# Substitutions in a minibinder against a sigma24 subunit

Target, the specialized RNA polymerase sigma subunit sigma24 from Eubacteriales: MNKEELSRFIEIEKEIKQIKEELKKIAPEYRKDAVTGSTVSFPYIAHQVKIEGYDYNSFFRKVKKIENRLNKKLEELVDTKDKITDYIYNNIPDSELRQILMYKYIDGKSSKQIGEQMGWTSRTIERRLERWSKSCR

Starting minibinder, 73 residues: MSFSISYEKVEKLLREFIENTGDPEERAIIESFLKELRENRRPDENIYAEAKYFLLILADDTNDLARFMLAFR

Co-folded model of the target and the binder:
Amino acid sequence: MNKEELSRFIEIEKEIKQIKEELKKIAPEYRKDAVTGSTVSFPYIAHQVKIEGYDYNSFFRKVKKIENRLNKKLEELVDTKDKITDYIYNNIPDSELRQILMYKYIDGKSSKQIGEQMGWTSRTIERRLERWSKSCR
Amino acid sequence: MSFSISYEKVEKLLREFIENTGDPEERAIIESFLKELRENRRPDENIYAEAKYFLLILADDTNDLARFMLAFR
Repeated sequence: MNKEELSRFIEIEKEIKQIKEELKKIAPEYRKDAVTGSTVSFPYIAHQVKIEGYDYNSFFRKVKKIENRLNKKLEELVDTKDKITDYIYNNIPDSELRQILMYKYIDGKSSKQIGEQMGWTSRTIERRLERWSKSCR
Repeated sequence: MSFSISYEKVEKLLREFIENTGDPEERAIIESFLKELRENRRPDENIYAEAKYFLLILADDTNDLARFMLAFR
């Protein structure tokens, strides 16, 4: 398993965050009632349908499309986590190196953060990672 | 697919989230939504869609997202 494959869990997490940002943009008008000035009357969209003839079916379809994308990405995230975890536990006999790899590729921690967690310098973490990377080629 | 089961799971998630949120505006929105779900024995699809949308916005991490998506099925 190479570095690109090991980094895939974190890349999928970033994609999920991007999809959530798209989801937030669906409702800028949902939270913004420029006509009445009310900001907290929920369900605002249901009230807007009564008053403005709002196309609630369009909103529902947009949310559903994003839910489908999220569901697919969440399945990929779980599968990728299992694959990386299995690789680490089946191929890395040193317990400390397994912890370092899990912190780096699953938790997304920097070498400094890993060092703080484990009681080592970031330089020691980086040297262990570099040594391991060269041995795997 | 049973909507009554899905509504119960969504309501349970909202109640769970209200116990853990510190944001008074979020709490007020959740309370309004729980009121709508309770007063309408069968809330319409619009109210259900708004509840799902709100929960997805509130989710902080992927564990919550996965849990919510399972409840939505």

The site was a mostly helical surface, with hydrophobic target residues such as Leu23, Phe42, Phe59, Phe60, Val63 and Leu74 alongside charged Lys20, Glu67 and Glu75. The starting binder met it chiefly through helices 3 and 4.

All structures and outcomes here were computed, and none was measured. Each step was compared with the parent sequence, meaning the best design up to that point.

## Step 1: S32A, E45D, N46H, F72I

Binder Asn46 lay against target Tyr56 and binder Phe72 grazed target Glu67, while Ser32 and Glu45 of the binder had no stable contacts. The change was predicted to hurt binding severely. No reliable pose emerged to show which substitution was responsible, and the starting design remained the parent.

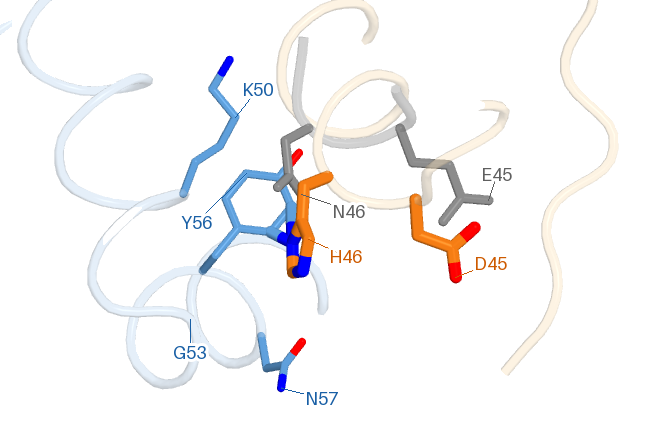
N46H and E45D near target Lys50, Tyr56 and Asn57, with old side chains gray, new ones orange and target residues blue. Dashes in these pictures mark polar contacts in a single prediction; the text counts only contacts that most of the models share.

## Step 2: M1S, E50M

Binder Glu50, in helix 3, touched target Phe42 and Ile45 and hydrogen-bonded to target Tyr56; binder Met1 lay outside the interface. The predicted outcome was a gain of affinity. Met50 settled against target Phe59 and Phe60, while Ser1 stayed free. A flexible nonpolar chain probably suited this aromatic patch better than a carboxylate, though E50M was not tested alone. Both substitutions were carried forward.

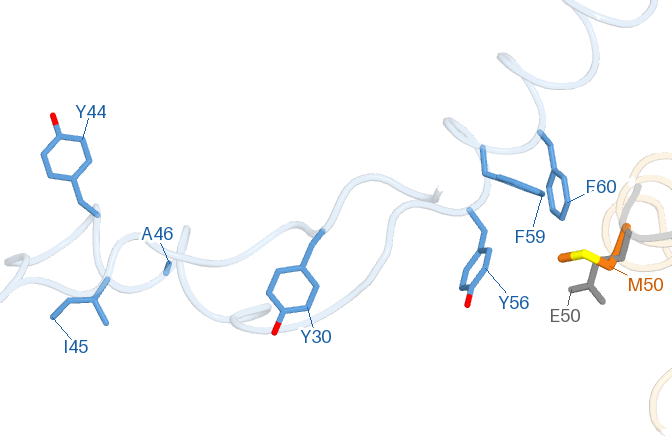
E50M among target Ile45, Tyr56, Phe59 and Phe60.

## Step 3: N46A, I57V

In binder helix 3, Asn46 now touched target Phe60, and Ile57 met target Leu23 and Lys24. With N46A and I57V, modelled binding weakened greatly. Ala46 kept its partner, while Val57 exchanged target Lys24 for Phe42. Two smaller side chains may have filled the interface less well. Neither was kept.

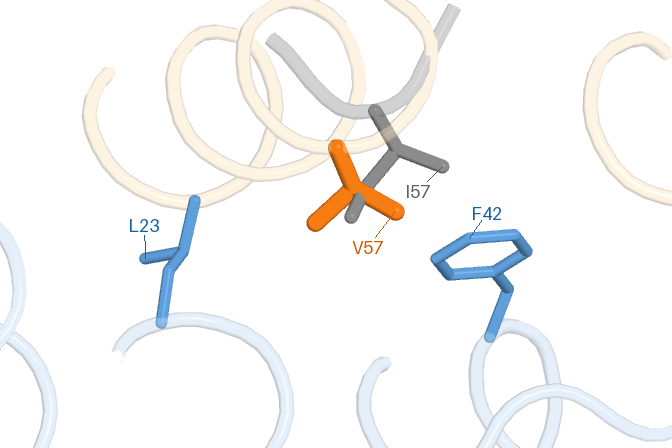
I57V beside target Leu23 and Phe42, with the old binder laid onto the new pose.

## Step 4: E36T, A59I

Binder Glu36, in helix 2, had no stable partner, and loop residue Ala59 hydrogen-bonded through its backbone to target Lys20. With E36T and A59I in place, predicted binding fell. Ile59 kept that bond, but the pose shifted and binder Thr62 left target Ile16 and Leu77. New salt bridges to target Lys20 and Glu75 apparently did not compensate for the rearrangement, and the parent stood.

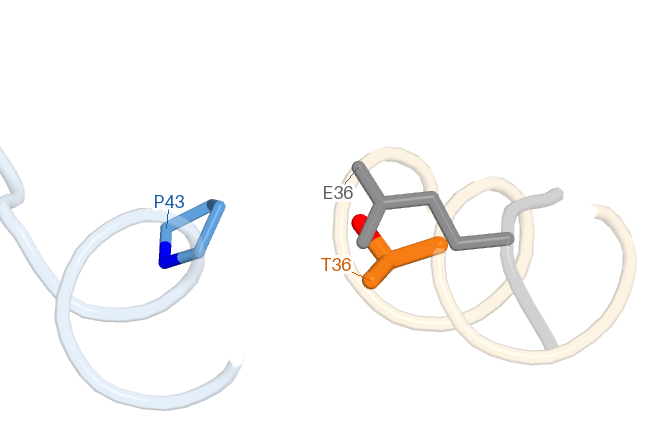
E36T near target Pro43, with the old binder laid onto the new pose.

## Step 5: Y53F, M69V

Binder Tyr53 nestled among target Leu23, Phe59 and Val63, and binder Met69 reached from helix 4 to target Glu67 and Leu70. The change was predicted to hurt binding badly, and no dependable pose was found. Losing the tyrosine hydroxyl or methionine's reach could each have mattered. The pair was dropped.

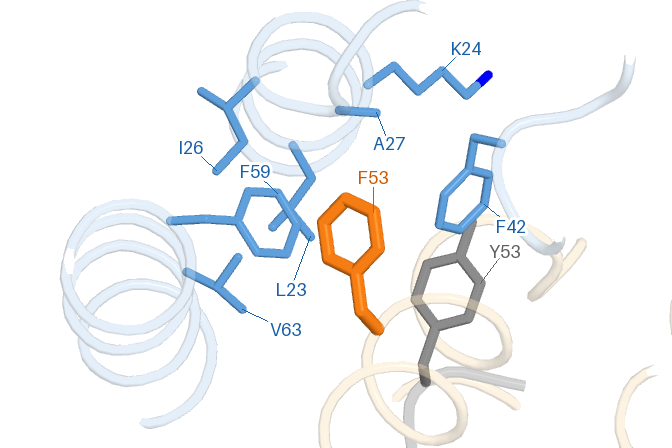
Y53F among target Leu23, Ala27, Phe59 and Val63.

## Step 6: A49W, Y53W, L65V, M69T

Binder Ala49 touched target Phe60 and binder Leu65 touched target Leu74; Tyr53 and Met69 sat as before. The predicted outcome was a large loss of affinity. Both tryptophans reached additional target residues, Val63 and Lys64 for Trp49, and Phe42 and Ile45 for Trp53, but binder Ile57 lost its backbone bond to target Lys20. The bulky rings may have kept helix 3 from seating well. None was retained.

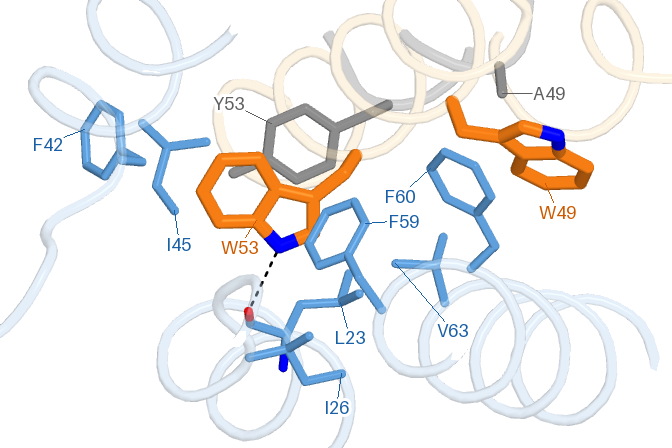
Y53W and A49W with target Leu23, Phe42, Phe59, Phe60 and Val63.

## Step 7: E36T, F72W

Binder Phe72, in helix 4, rested on target Glu67, while binder Glu36 was unengaged. With E36T and F72W, computed binding weakened sharply. Trp72 found no lasting contact, Thr36 only brushed target Lys50, and binder Ile57 again lost its bond to target Lys20. These modest differences did not readily explain so large a drop. The parent was unchanged.

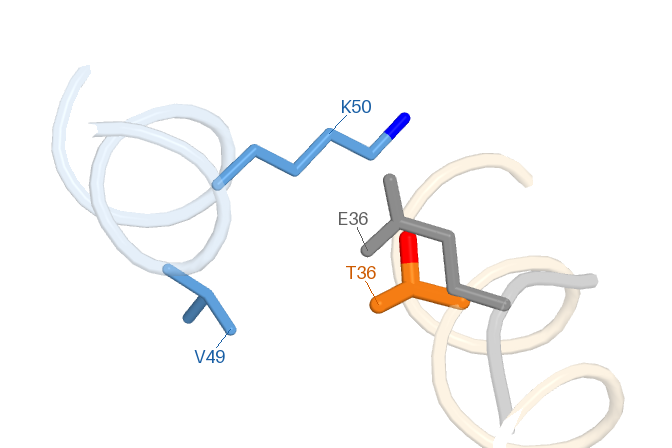
E36T near target Val49 and Lys50, with the old binder laid onto the new pose.

## Step 8: K52Q, T62M, A66F, M69K

Binder Lys52 formed a salt bridge with target Glu67. Along binder helix 4, Thr62, Ala66 and Met69 faced a target strip including Ile16, Leu70, Leu74 and Leu77. With all four substitutions in place, predicted binding fell steeply, leaving no trustworthy pose. Removing the bridge, crowding the strip and placing a charge beside leucine were all plausible causes. The set was discarded.

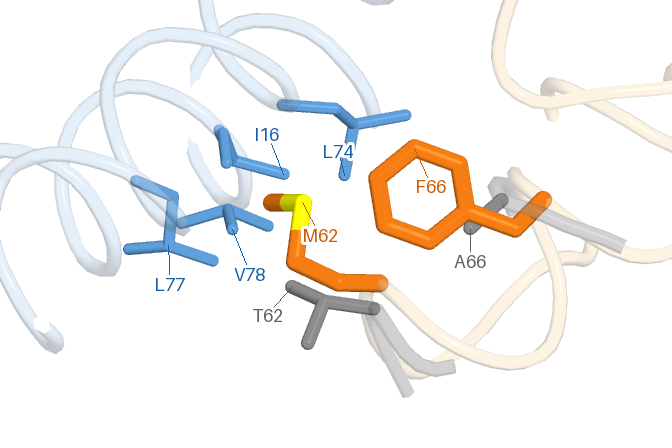
T62M and A66F near target Ile16, Leu74, Leu77 and Val78, with the variant laid onto the earlier design's pose.

## Step 9: S4H, Y53H

Binder Ser4, in helix 1, was off the interface, whereas Tyr53 occupied the target's Leu23, Phe59 and Val63 cluster. The change was predicted to hurt binding greatly, and the binder could not be placed reliably. Histidine's smaller, more polar ring at position 53 was the likelier cause, although it was not isolated. Neither substitution was kept.

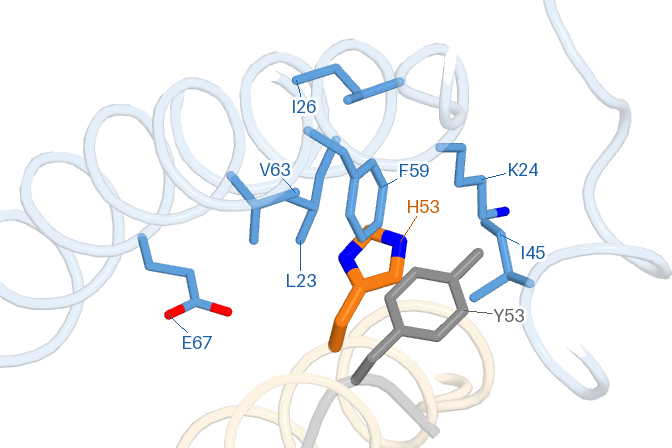
Y53H among target Leu23, Phe59, Val63 and Glu67.

## Step 10: N46F, Y53F, A59L, L65N

Binder Asn46, Tyr53, Ala59 and Leu65 contacted target Phe60, the Leu23 cluster, Lys20 and Leu74, respectively. The predicted outcome was a large loss of affinity, with no credible pose. Polar Asn65 probably made a poor partner for a leucine, and Y53F had now appeared in two unfavorable variants, but the effects could not be separated. The parent stood.

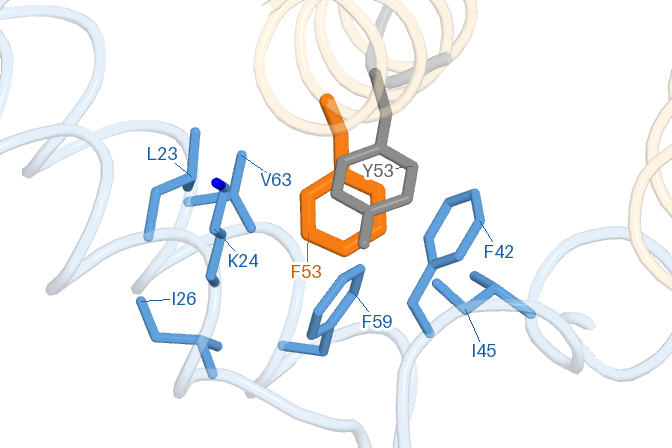
Y53F with target Leu23, Phe42, Ile45, Phe59 and Val63.

## Step 11: Y53R, T62P

Binder Tyr53 lay in its hydrophobic cluster, and binder Thr62 touched target Ile16, Leu74 and Leu77. With Y53R and T62P, modelled binding weakened drastically, and the pose was uncertain. Arginine would bring charge into a nonpolar site, and proline might distort the start of helix 4. Both were dropped.

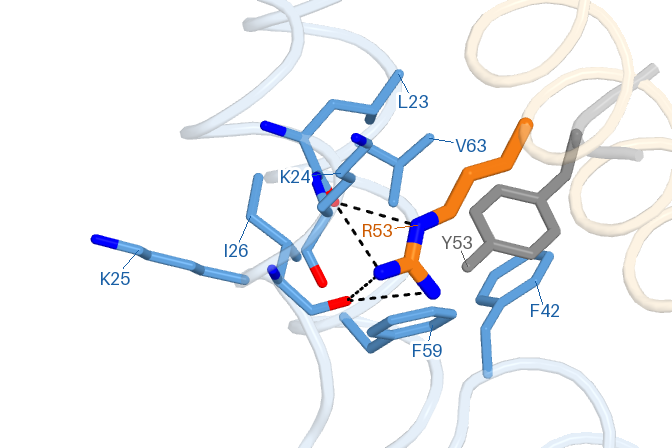
Y53R near target Leu23, Lys24, Phe59 and Val63.

## Step 12: N46E, A59L

Binder Asn46 leaned on target Phe60, and the backbone of binder Ala59 held target Lys20. With N46E and A59L in place, predicted binding fell sharply, again without a reliable pose. A carboxylate beside the aromatic ring may have been costly, as may extra bulk in the loop, a feature shared with steps 4 and 10. The parent was retained.

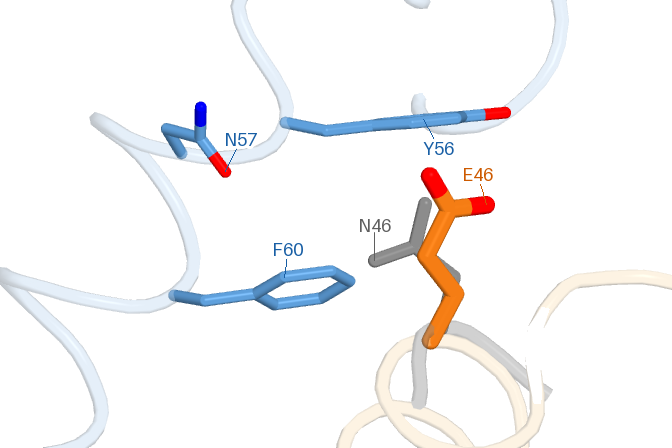
N46E beside target Tyr56, Asn57 and Phe60.

## Step 13: F33V, A66V

Binder Phe33, in helix 2, had no persistent contact in the parent sequence, and binder Ala66 only grazed target Leu74. The change was predicted to help binding. Val66 reached target Val78, while Val33 stayed unengaged. The pose shifted, with binder Thr62 hydrogen-bonding to target Glu13 and binder Met69 moving toward target Glu75. A slightly larger nonpolar group at position 66 plausibly filled spare room, though F33V may have contributed. Both entered the parent sequence.

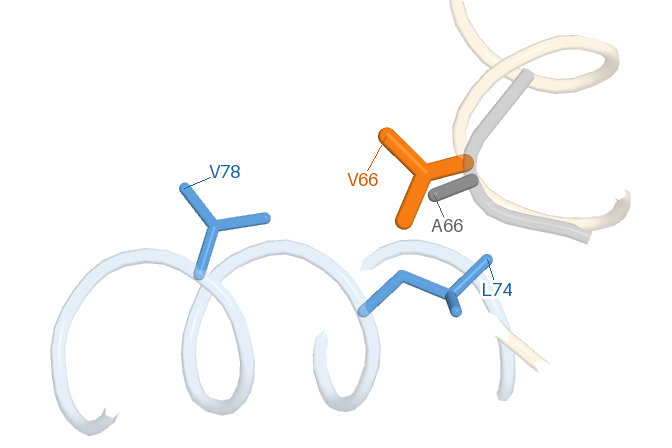
A66V by target Leu74 and Val78, with the old binder laid onto the new pose.

## Step 14: A49M, L70R

Binder Ala49 sat against target Phe60; binder Leu70, in helix 4, had no stable partner. The predicted outcome was a loss of affinity. Met49 still met target Phe60 and Arg70 skimmed target Val78, but the pose moved and binder Leu56 lost target Leu70. As in step 6, a larger residue at position 49 may have displaced helix 3. Neither was kept.

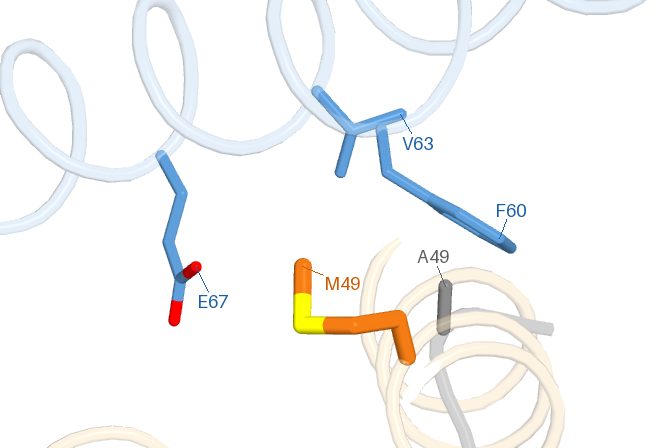
A49M near target Phe60, Val63 and Glu67, with the old binder laid onto the new pose.

## Step 15: E36T, I57T

Binder Glu36 now brushed target Pro43. Binder Ile57 touched target Leu23 and Lys24, and its backbone bonded to target Lys20. With E36T and I57T, computed binding weakened greatly. In a shifted pose, Thr57 kept both packing partners but lost the bond, and Thr36 grazed target Ala46. Smaller, polar threonine probably covered the leucine less well. The parent stood.

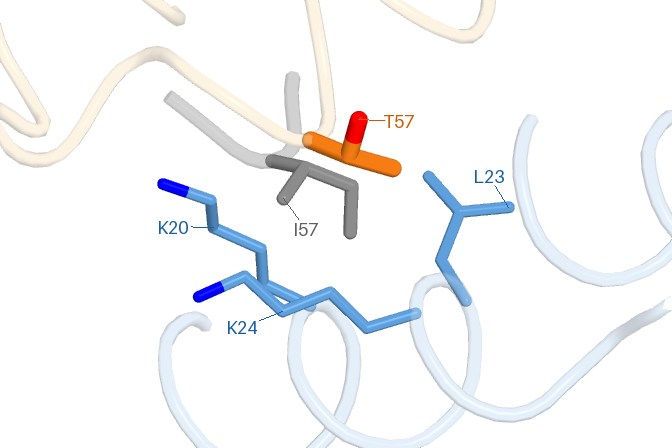
I57T with target Lys20, Leu23 and Lys24.

## Step 16: I29W, I47W, L56M, I57W

Binder Ile29 and Ile47 touched target Thr39 and Phe42, respectively. Binder Leu56 and Ile57 shared target Leu23. With these substitutions in place, predicted binding fell steeply. The pose moved: Trp29 met target Ala46, Trp47 lost contact, Met56 added target Glu67, and Trp57 left target Leu23 for Phe42. Three tryptophans may have been too bulky to accommodate, and the set was discarded.

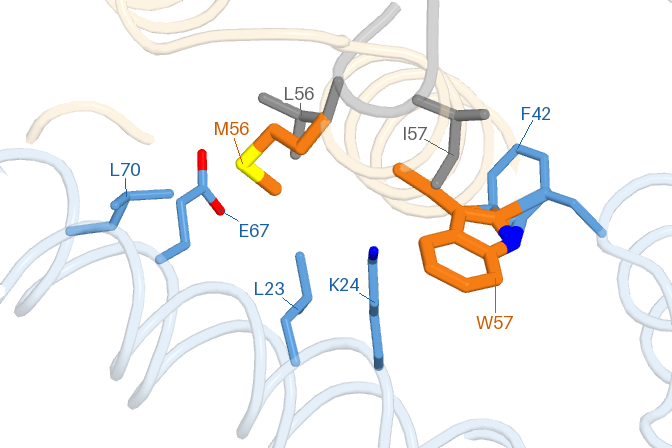
I57W and L56M among target Leu23, Lys24, Phe42, Glu67 and Leu70, with the old binder laid onto the new pose.

## Step 17: E36T, L56F, T62S, M69S

Binder Glu36 grazed target Pro43, and binder Leu56 touched target Leu23 and Leu70. In binder helix 4, Thr62 met target Glu13, Ile16 and Leu77, while Met69 lay across target Asn71, Leu74 and Glu75. The change was predicted to help binding.

In a shifted pose, Phe56 covered target Glu67 and Leu70, and binder Phe54 gained target Ile45. Ser62 kept the hydrogen bond to target Glu13, Ser69 formed one with target Asn71, and Thr36 had no steady partner. The small serines may have let helix 4 settle while the new ring supplied packing, but no substitution was isolated. All four were kept.

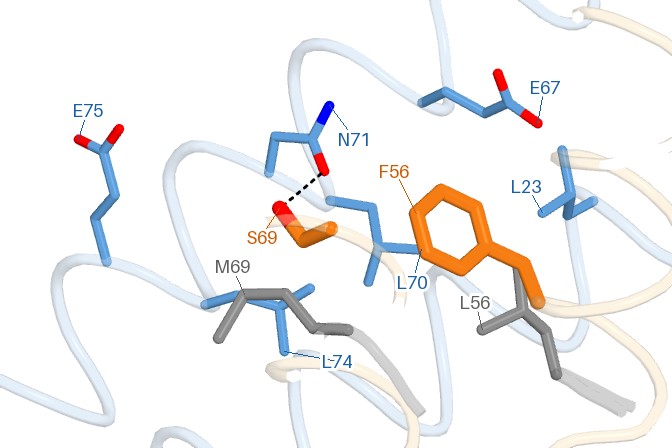
L56F and M69S with target Leu23, Glu67, Leu70, Asn71 and Leu74.

## The final design

Step 17 gave the best design, predicted to bind far better than the start. It carried M1S, F33V, E36T, E50M, L56F, T62S, A66V and M69S.

Final sequence: SSFSISYEKVEKLLREFIENTGDPEERAIIESVLKTLRENRRPDENIYAMAKYFLFILADDSNDLVRFSLAFR

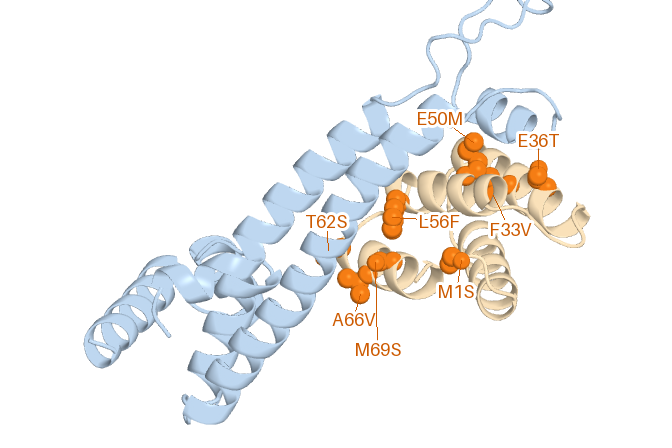
The final complex, with the target pale blue, the binder pale orange and side chains that differ from the start as orange spheres.

## What this target wants from a binder

The predictions favored a largely hydrophobic face on binder helix 3: methionine at 50 against target Phe60 and its neighbors, tyrosine at 53 among target Leu23, Phe59 and Val63, phenylalanine at 56 over target Leu70, and isoleucine at 57 beside target Leu23. Binder Tyr53 also hydrogen-bonded to the backbone of target Leu23, and every variant replacing it fared far worse, though always with other substitutions present.

On binder helix 4, they favored aliphatic Leu65 and Val66 at the target's Leu74 and Val78 patch, flanked by small hydrogen-bonding residues at 62 and 69 for target Glu13 and Asn71. Binder Lys52 and Arg73 supplied positive partners for target Glu67 and Glu75.

Judging from combined substitutions, the predictions argued against enlarging binder Ala49 or Ala59, replacing Asn46 or Tyr53, and making Ile57 smaller, polar or much bulkier.